The target is a single-stranded DNA-binding protein from Megasphaera, or possibly one domain of it: MNLCFISGNLGDDPRNSMTTNGQSVTRFSLASKKKYIDSNGETKEITNWHRIIAWNSLADDATLLSKGDYVEVKGAESTHSYEKDGEKKYITEIVAASITVPLGYFRNKQER

Our starting binder is a nanobody: EVQLVESGGGLVQAGGSLRLSCVASGITLEDRQLAWYRQPPGNERDWVATIYGEREKAADSVKGRFTVSRDNAKNTLYLQMNSLEPEDTATYYCWDAKHRIWGQGTLVTVSS

The two are predicted to dock like this:
Amino acid sequence: MNLCFISGNLGDDPRNSMTTNGQSVTRFSLASKKKYIDSNGETKEITNWHRIIAWNSLADDATLLSKGDYVEVKGAESTHSYEKDGEKKYITEIVAASITVPLGYFRNKQER
Amino acid sequence: EVQLVESGGGLVQAGGSLRLSCVASGITLEDRQLAWYRQPPGNERDWVATIYGEREKAADSVKGRFTVSRDNAKNTLYLQMNSLEPEDTATYYCWDAKHRIWGQGTLVTVSS
């Protein structure tokens, strides 16, 4: 089982392209925040950044998102390697199966 | 027998302007997600701009220079390209997200 639920705000506008096989791909960053209480009793906040990748029709829909938009992403984690300057590097992305805008957030952002 | 036909490409000097057209047949462009992509030689097709309903989005690389629009009466999608740079040289394609179809493309060459 490889399942991730991540919610948060886009850190940048999405980037989209079509691969040579004709598949649409869209990437964006998503910031999630978590609060905790440290050993001194003080509230602290951690921001975690997630790399989201979407394919095909979901990728096409994701081009309509903007920096700062709030979304919920359901997907699976995928880690792959590449080389940079002779060193092996790893990158982890979340392959989105769905991207959802919660109804309550939608009302607060847009009206009518 | 859905078809998209791009036109309006050509040779233009850096700093110049050009307007591309994409005429659709077999489908109605009104209220659809439509996009322009461009393909530099030997590369993937990069997203340029999308229009869906009243919403328009453009890639960061062309923001402020390129504008996508639609004329429903003529069933035609447009891309107005201003302040052209040599890096904008590519074959430009229109794309209908619902049917996932391309036109044949129109070549834009920007000389320095």
């Amino acid at each position: 089982m490889n399942l991730c639920f991540i919610s948060g705000n886009l850190g940048d506008d999405p980037r989209n392209s079509m691969t040579t096989n004709g598949q649409s791909v869209t990437r964006f960053s998503l910031a999630s925040k978590k609060k905790y209480i440290d050993s001194n009793g003080e509230t602290k906040e951690i921001t975690n950044w997630h790399r989201i990748i979407a394919w095909n029709s979901l990728a096409d829909d994701a081009t309509l998102l903007s920096k700062g938009d709030y979304v919920e992403v359901k997907g699976a984690e995928s880690t792959h390697s590449y080389e940079k300057d002779g060193e092996k590097k790893y990158i982890t992305e979340i392959v989105a199966a769905s991207i959802t805008v919660p109804l309550g957030y939608f009302r607060n952002k847009q009206e009518r | 027998e859905v078809q998209l036909v791009e036109s309006g490409g050509g040779l233009v000097q850096a700093g110049g302007s050009l307007r591309l057209s994409c005429v659709a047949s077999g489908i109605t462009l009104e209220d659809r997600q439509l996009a322009w992509y461009r393909q530099p030689p030997g590369n993937e097709r990069d997203w340029v701009a999308t229009i869906y309903g009243e919403r328009e989005k453009a890639a960061d690389s062309v923001k402020g220079r390129f504008t996508v629009s639609r004329d429903n009466a003529k069933n035609t999608l447009y891309l107005q390209m201003n302040s052209l740079e040599p890096e904008d040289t590519a074959t430009y394609y229109c794309w209908d997200a619902k049917h996932r179809i391309w036109g044949q493309g129109t070549l834009v060459t920007v000389s320095s």

We number residues sequentially along each chain, not by an antibody convention. Every structure and every effect on binding here comes from computation, not experiment.

The site joins a strand and a helical region of the target. The binder's framework lies along the strand, from Asn16 to Met18, while its CDR loops meet the helical region around Asp60 and Leu64. Each variant is built on, and compared with, the best design so far, which we call the template.

## Variant 1

We begin in CDR3 with Arg100Leu. The arginine rests against the target's Asn56 and forms a salt bridge with its Asp60. The modeled change appears to impair binding. No reliable pose emerges, but leucine has no charge to offer Asp60, which probably matters.

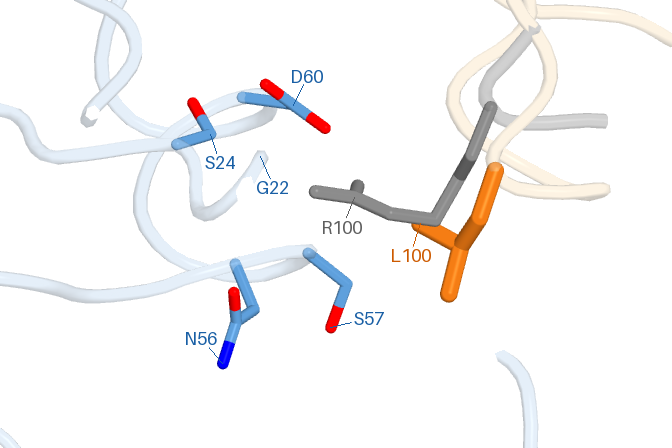
Arg100Leu near the target's Asn56 and Asp60, with the old side chain gray, the new one orange and target residues blue. Each close-up shows one of several predicted models, with close polar atoms joined by dashes; the text counts only contacts that most of the models share.

## Variant 2

Arg100Ser replaces the same salt-bridging arginine with something small and polar. Per the model, binding moves downward, and the binder cannot be placed with confidence. A short hydroxyl side chain seems a poor substitute for a long, charged one.

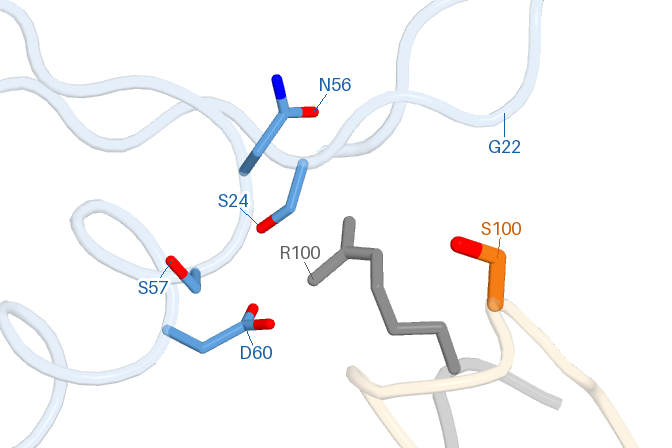
Arg100Ser, with the target's Asn56, Ser57 and Asp60.

## Variant 3

Now to CDR2 and Arg55Leu, where the arginine only grazes the target's Leu64. Against the template, this is predicted to leave binding about the same. The new leucine settles against Leu64, a sensible hydrophobic pairing that apparently adds little. We keep the template.

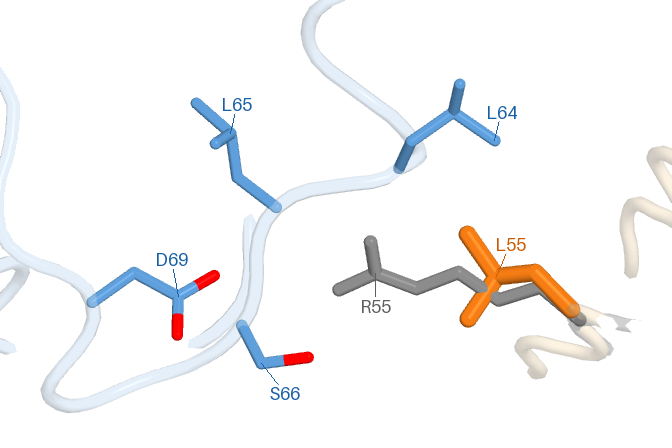
Arg55Leu, with the target's Leu64, Leu65 and Ser66.

## Variant 4

Arg100Val puts a compact, branched group in place of the arginine that meets the target's Asn56 and Asp60. The prediction is that it binds worse. There is no trustworthy pose, and the missing salt bridge is again a likely cause.

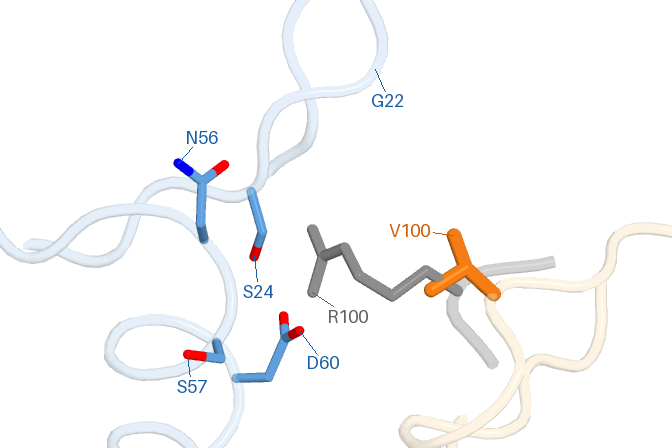
Arg100Val beside the target's Asn56 and Asp60.

## Variant 5

Next is Arg55Gly + Trp95Tyr. Arg55 brushes the target's Leu64, while Trp95, in CDR3, lies against its Met18. Modeled together, the changes appear to weaken binding, and the pose is uncertain. A smaller ring may cover the methionine less well, or glycine may loosen CDR2; we cannot separate the two.

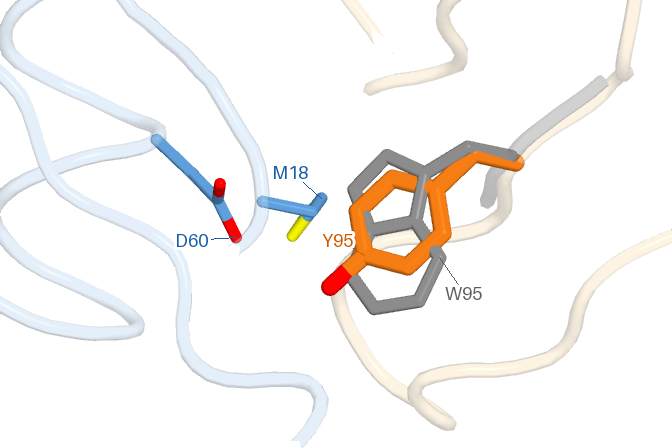
Trp95Tyr, with the target's Met18 and Asp60.

## Variant 6

Arg55Lys + Arg100Ile alters both the light touch on the target's Leu64 and the contacts with its Asn56 and Asp60. Modeled binding falls below the template's, with no dependable pose. Lysine retains its charge and isoleucine does not, so suspicion falls on position 100, though the pair alone cannot settle that.

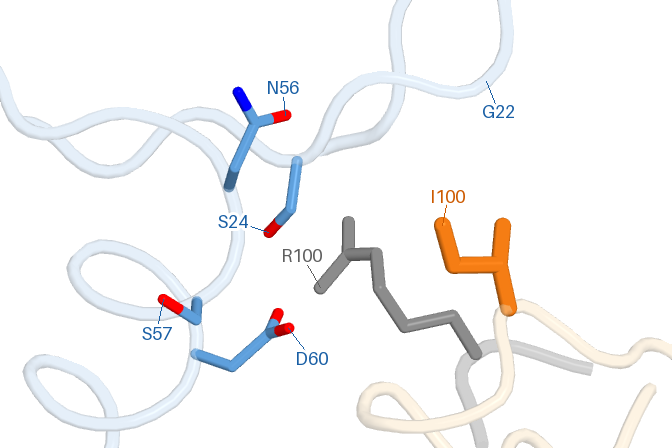
Arg100Ile, with the target's Ser24, Asn56 and Asp60.

## Variant 7

Arg55Lys + Arg100Tyr changes the same arginines, one near the target's Leu64 and one paired with its Asp60. The result is predicted to be a poorer binder, without a settled pose. Tyrosine offers bulk and a hydrogen-bond donor, but perhaps neither makes up for a positive charge.

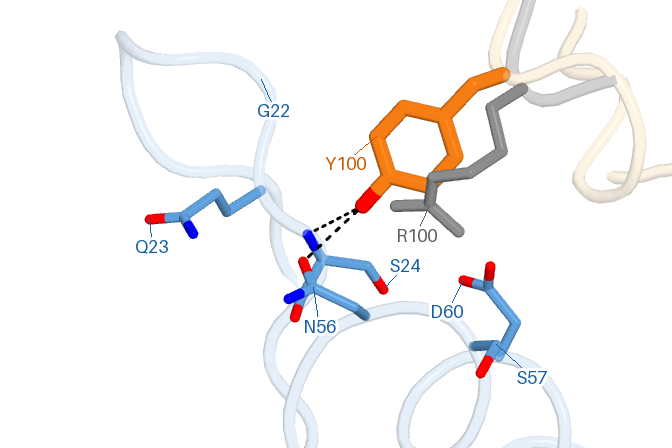
Arg100Tyr among the target's Gly22, Gln23, Asn56 and Asp60.

## Variant 8

Here is Arg100Ile by itself, replacing the partner of the target's Asn56 and Asp60. In the model it binds worse, and its placement is unresolved. So isoleucine is enough to cause a predicted loss without the lysine at 55. The starting design remains our template.

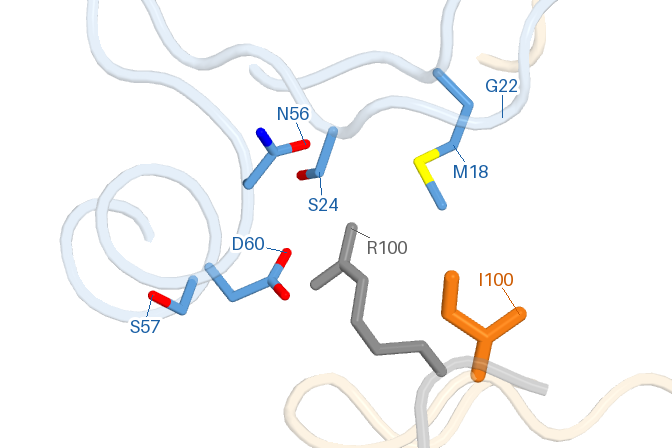
Arg100Ile, with the target's Met18, Asn56 and Asp60.

## Variant 9

In Leu34Ile + Ala97Ser, the CDR1 leucine has no lasting contact with the target, and the CDR3 alanine sits against the target's Asp60. The modeled pair appears to leave binding essentially unaffected. Ile34 stays out of the interface and Ser97 leans on Asp60 much as alanine does, which may explain the tie. Neither is carried forward.

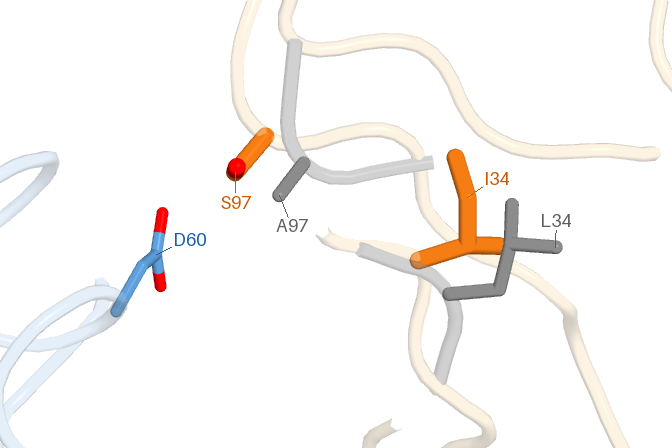
Ala97Ser and Leu34Ile, with the target's Asp60.

## Variant 10

Gln33Leu is in CDR1, where the glutamine lies against the target's Asp60 and hydrogen-bonds to its backbone. Per the model, binding moves upward. Leucine gives up that bond but keeps the packing, and the binder's Thr50 gains a hydrogen bond to the target's Thr63. Perhaps leucine lets the binder seat better on the helix. This becomes the template.

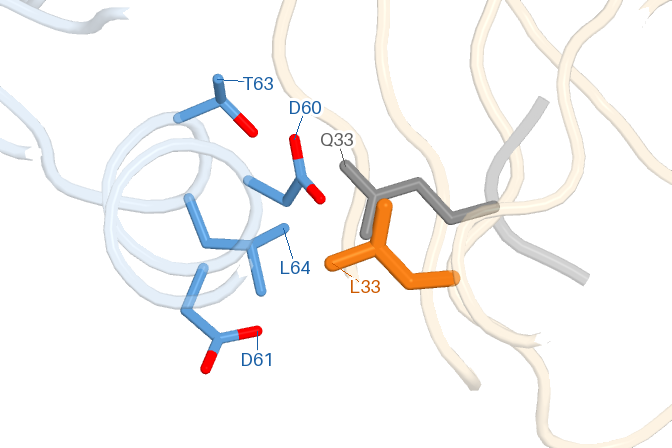
Gln33Leu, with the target's Asp60, Asp61, Thr63 and Leu64.

## Variant 11

Now take Arg55Lys + Arg100Asn. In this template, Arg55 hydrogen-bonds to the target's Tyr105 and lies against both Tyr105 and Phe106. Arg100 bonds to the backbone of the target's Gly22 and bridges to its Asp60.

The pair is predicted to make a much poorer binder, with no credible pose. Losing the salt bridge fits what we have seen, although lysine may also suit those aromatic rings less well than arginine's flat guanidinium group.

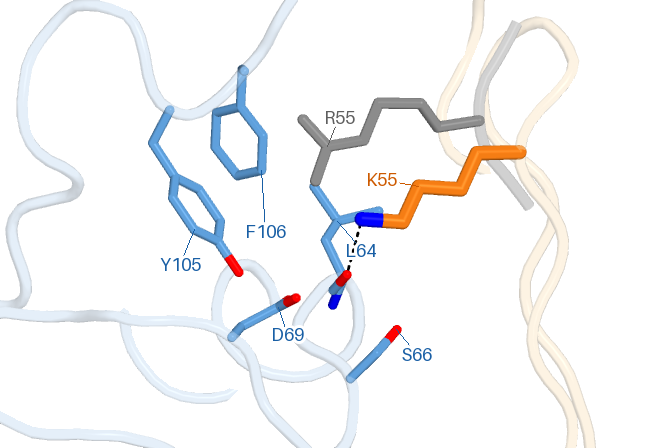
Arg55Lys, with the target's Leu64, Tyr105 and Phe106.

## Variant 12

Glu56Ser + Lys57Asn changes neighbors in CDR2. Glu56 has no regular partner. Lys57 forms a salt bridge with the target's Asp13, touches Leu64, and hydrogen-bonds to Ser66 and the backbone of Leu65.

The prediction is that this variant binds better. Ser56 makes no consistent contact, while Asn57 hydrogen-bonds to the backbone of the target's Thr63 and Leu65. A short amide may fit this stretch of backbone well enough to offset the lost salt bridge, though removing the glutamate could also help. Both changes enter the template.

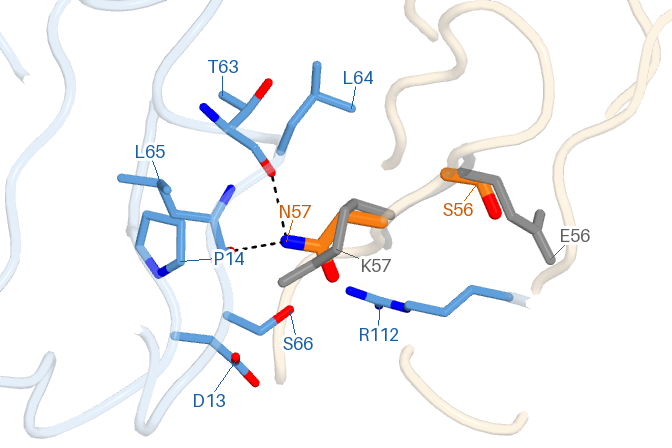
Lys57Asn and Glu56Ser, with the target's Asp13, Thr63, Leu65 and Ser66.

## Variant 13

In Leu33Pro + Ser56Lys, the leucine rests on the target's Asp60 and the serine has no stable contact. The modeled changes appear to impair binding severely, leaving no reliable pose. Proline could distort the backbone at the end of CDR1, but the added lysine may share the blame.

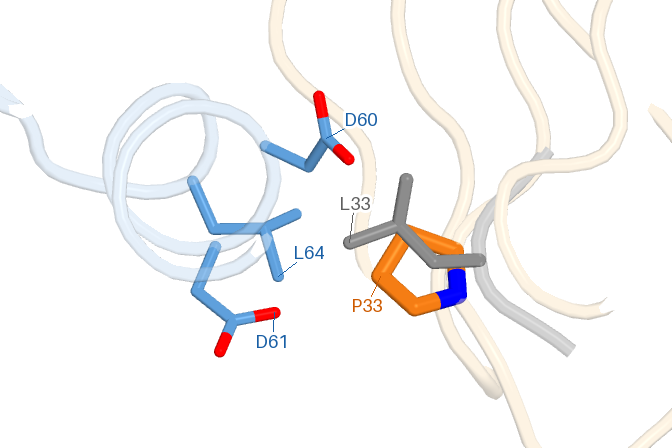
Leu33Pro laid onto the template's pose, with the target's Asp60, Asp61 and Leu64.

## Variant 14

Thr50Asp changes a CDR2 threonine that hydrogen-bonds to the target's Thr63 and touches its Leu64. Modeled binding drops sharply, and the pose is lost. Aspartate probably pays for burying a charge beside a leucine, near the target's acidic Asp60, and it lacks threonine's hydroxyl and methyl groups.

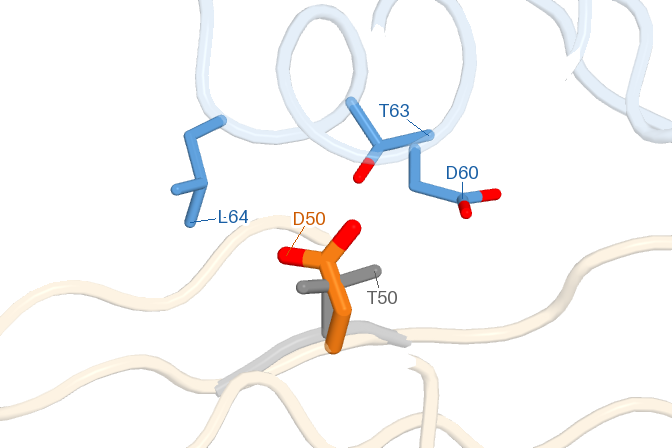
Thr50Asp laid onto the template's pose, with the target's Asp60, Thr63 and Leu64.

## Variant 15

Leu33Val + Thr50Asn alters the residue against the target's Asp60 and the one meeting its Thr63 and Leu64. Against the template, this is predicted to be a far poorer binder, with no convincing placement. Valine may fall short of the helix, or asparagine may fit threonine's space badly. Either could be responsible.

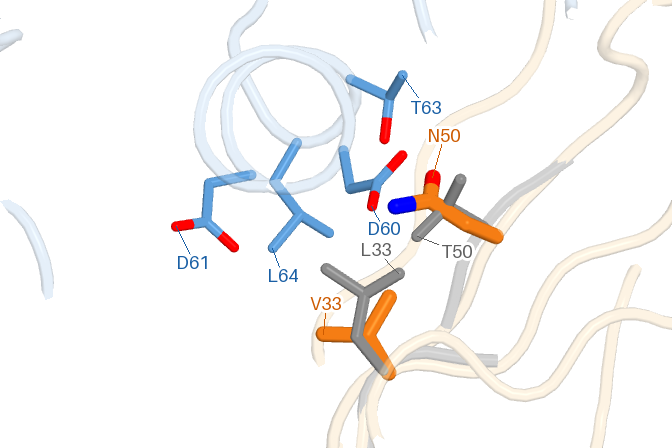
Leu33Val and Thr50Asn laid onto the template's pose, with the target's Asp60, Thr63 and Leu64.

## Variant 16

Next comes Glu54Trp + Ala97Ser. Glu54, in CDR2, holds no persistent contact, and Ala97 now only skims the target's Asp60. In the model, the pair makes the binder bind better.

Trp54 lies against the target's Glu111, and Ser97 both touches and hydrogen-bonds to Asp60. The binder's Leu33 also reaches Leu64, and its Arg55 reaches Lys109. The large ring plausibly extends the interface toward the target's C-terminal tail. Ser97 made no evident difference in its earlier pairing, but it has a new bond here, so we cannot divide the credit. We carry both forward.

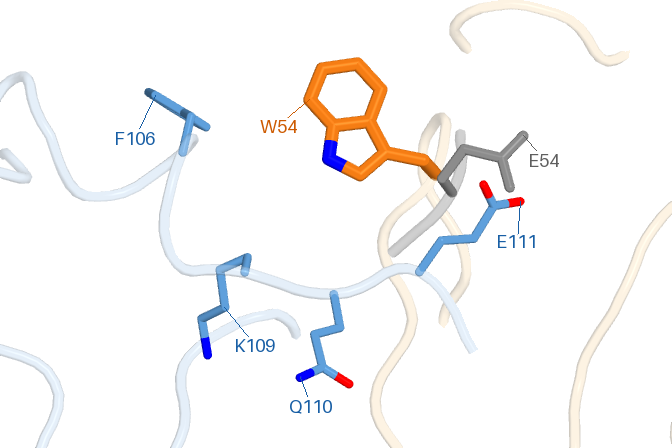
Glu54Trp, with the target's Phe106, Lys109, Gln110 and Glu111.

## Variant 17

Arg55Pro replaces an arginine that now lies against the target's Phe106 and Lys109. The modeled change appears to damage binding badly, and no firm pose results. Since leucine was tolerated here earlier, the likelier problem is proline's constraint on the CDR2 backbone rather than the lost charge.

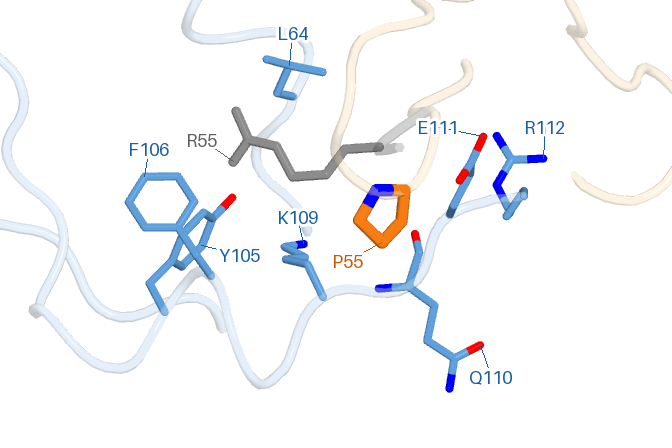
Arg55Pro laid onto the template's pose, with the target's Tyr105, Phe106 and Lys109.

## Variant 18

Arg32Asn changes a CDR1 residue with no sustained target contact. Per the model, binding moves neither up nor down to any clear degree. Asparagine finds no partner either, so this side chain seems to matter little. The template stands.

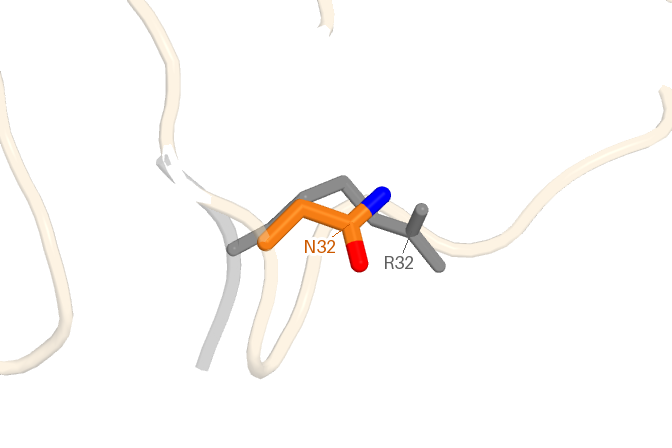
Arg32Asn, with no target residue close enough to be drawn.

## Variant 19

Arg32Asn + Arg55Leu combines that unengaged position with the one touching the target's Phe106 and Lys109. Binding is predicted to stay about level with the template's. Asn32 remains unpartnered, and Leu55 keeps Lys109 while trading Phe106 for Leu64. The binder's Leu33 loses its own contact with Leu64, so gains and losses may cancel. We retain the template.

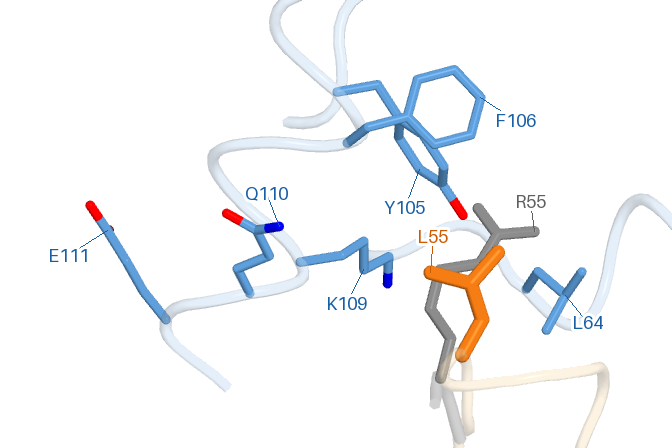
Arg55Leu, with the target's Leu64, Phe106 and Lys109.

## The resulting design

The best design overall is variant 16, which carries Gln33Leu + Glu54Trp + Glu56Ser + Lys57Asn + Ala97Ser: EVQLVESGGGLVQAGGSLRLSCVASGITLEDRLLAWYRQPPGNERDWVATIYGWRSNAADSVKGRFTVSRDNAKNTLYLQMNSLEPEDTATYYCWDSKHRIWGQGTLVTVSS

It is predicted to bind far better than the starting design, though confidence in its modeled interface is only moderate.

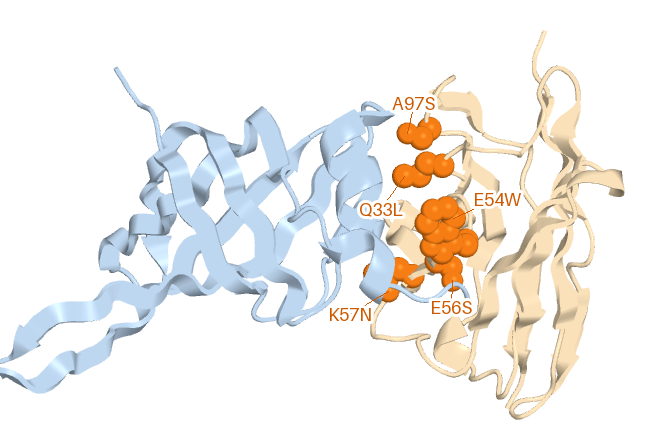
The whole final complex, with the target pale blue, the binder pale orange and side chains that differ from the start as orange spheres.

## What this target wants

Along the target's Asn16 to Met18 strand, the model places backbone hydrogen bonds from the binder's Arg45 and Trp47, with aromatic cover from Tyr37, Trp47, Trp95 and Trp102. Of these, only Trp95 is varied, and never alone.

Around the target's Asp60, the predictions favor the long, positive Arg100, with Leu33 for packing and Ser97 as a small hydrogen-bond donor. At its Thr63 to Leu65, they favor the binder's Thr50, whose hydroxyl and methyl suit a partly hydrophobic patch, alongside Tyr52 and the backbone-binding amide of Asn57. Toward the tail, the favored design has a bulky Trp54 against the target's Glu111 and a small Ser56 that now bonds to the backbone of its Arg112. Positions 54, 56, 57 and 97 improve the design only as pairs, so their individual worth is uncertain.

The binder's position 55 accepts arginine or leucine, and position 32 arginine or asparagine. The predictions argue against an uncharged residue at 100, aspartate at 50 and proline at 55. Less firmly, because each comes with a second change, they also disfavor proline or valine at 33 and asparagine at 50.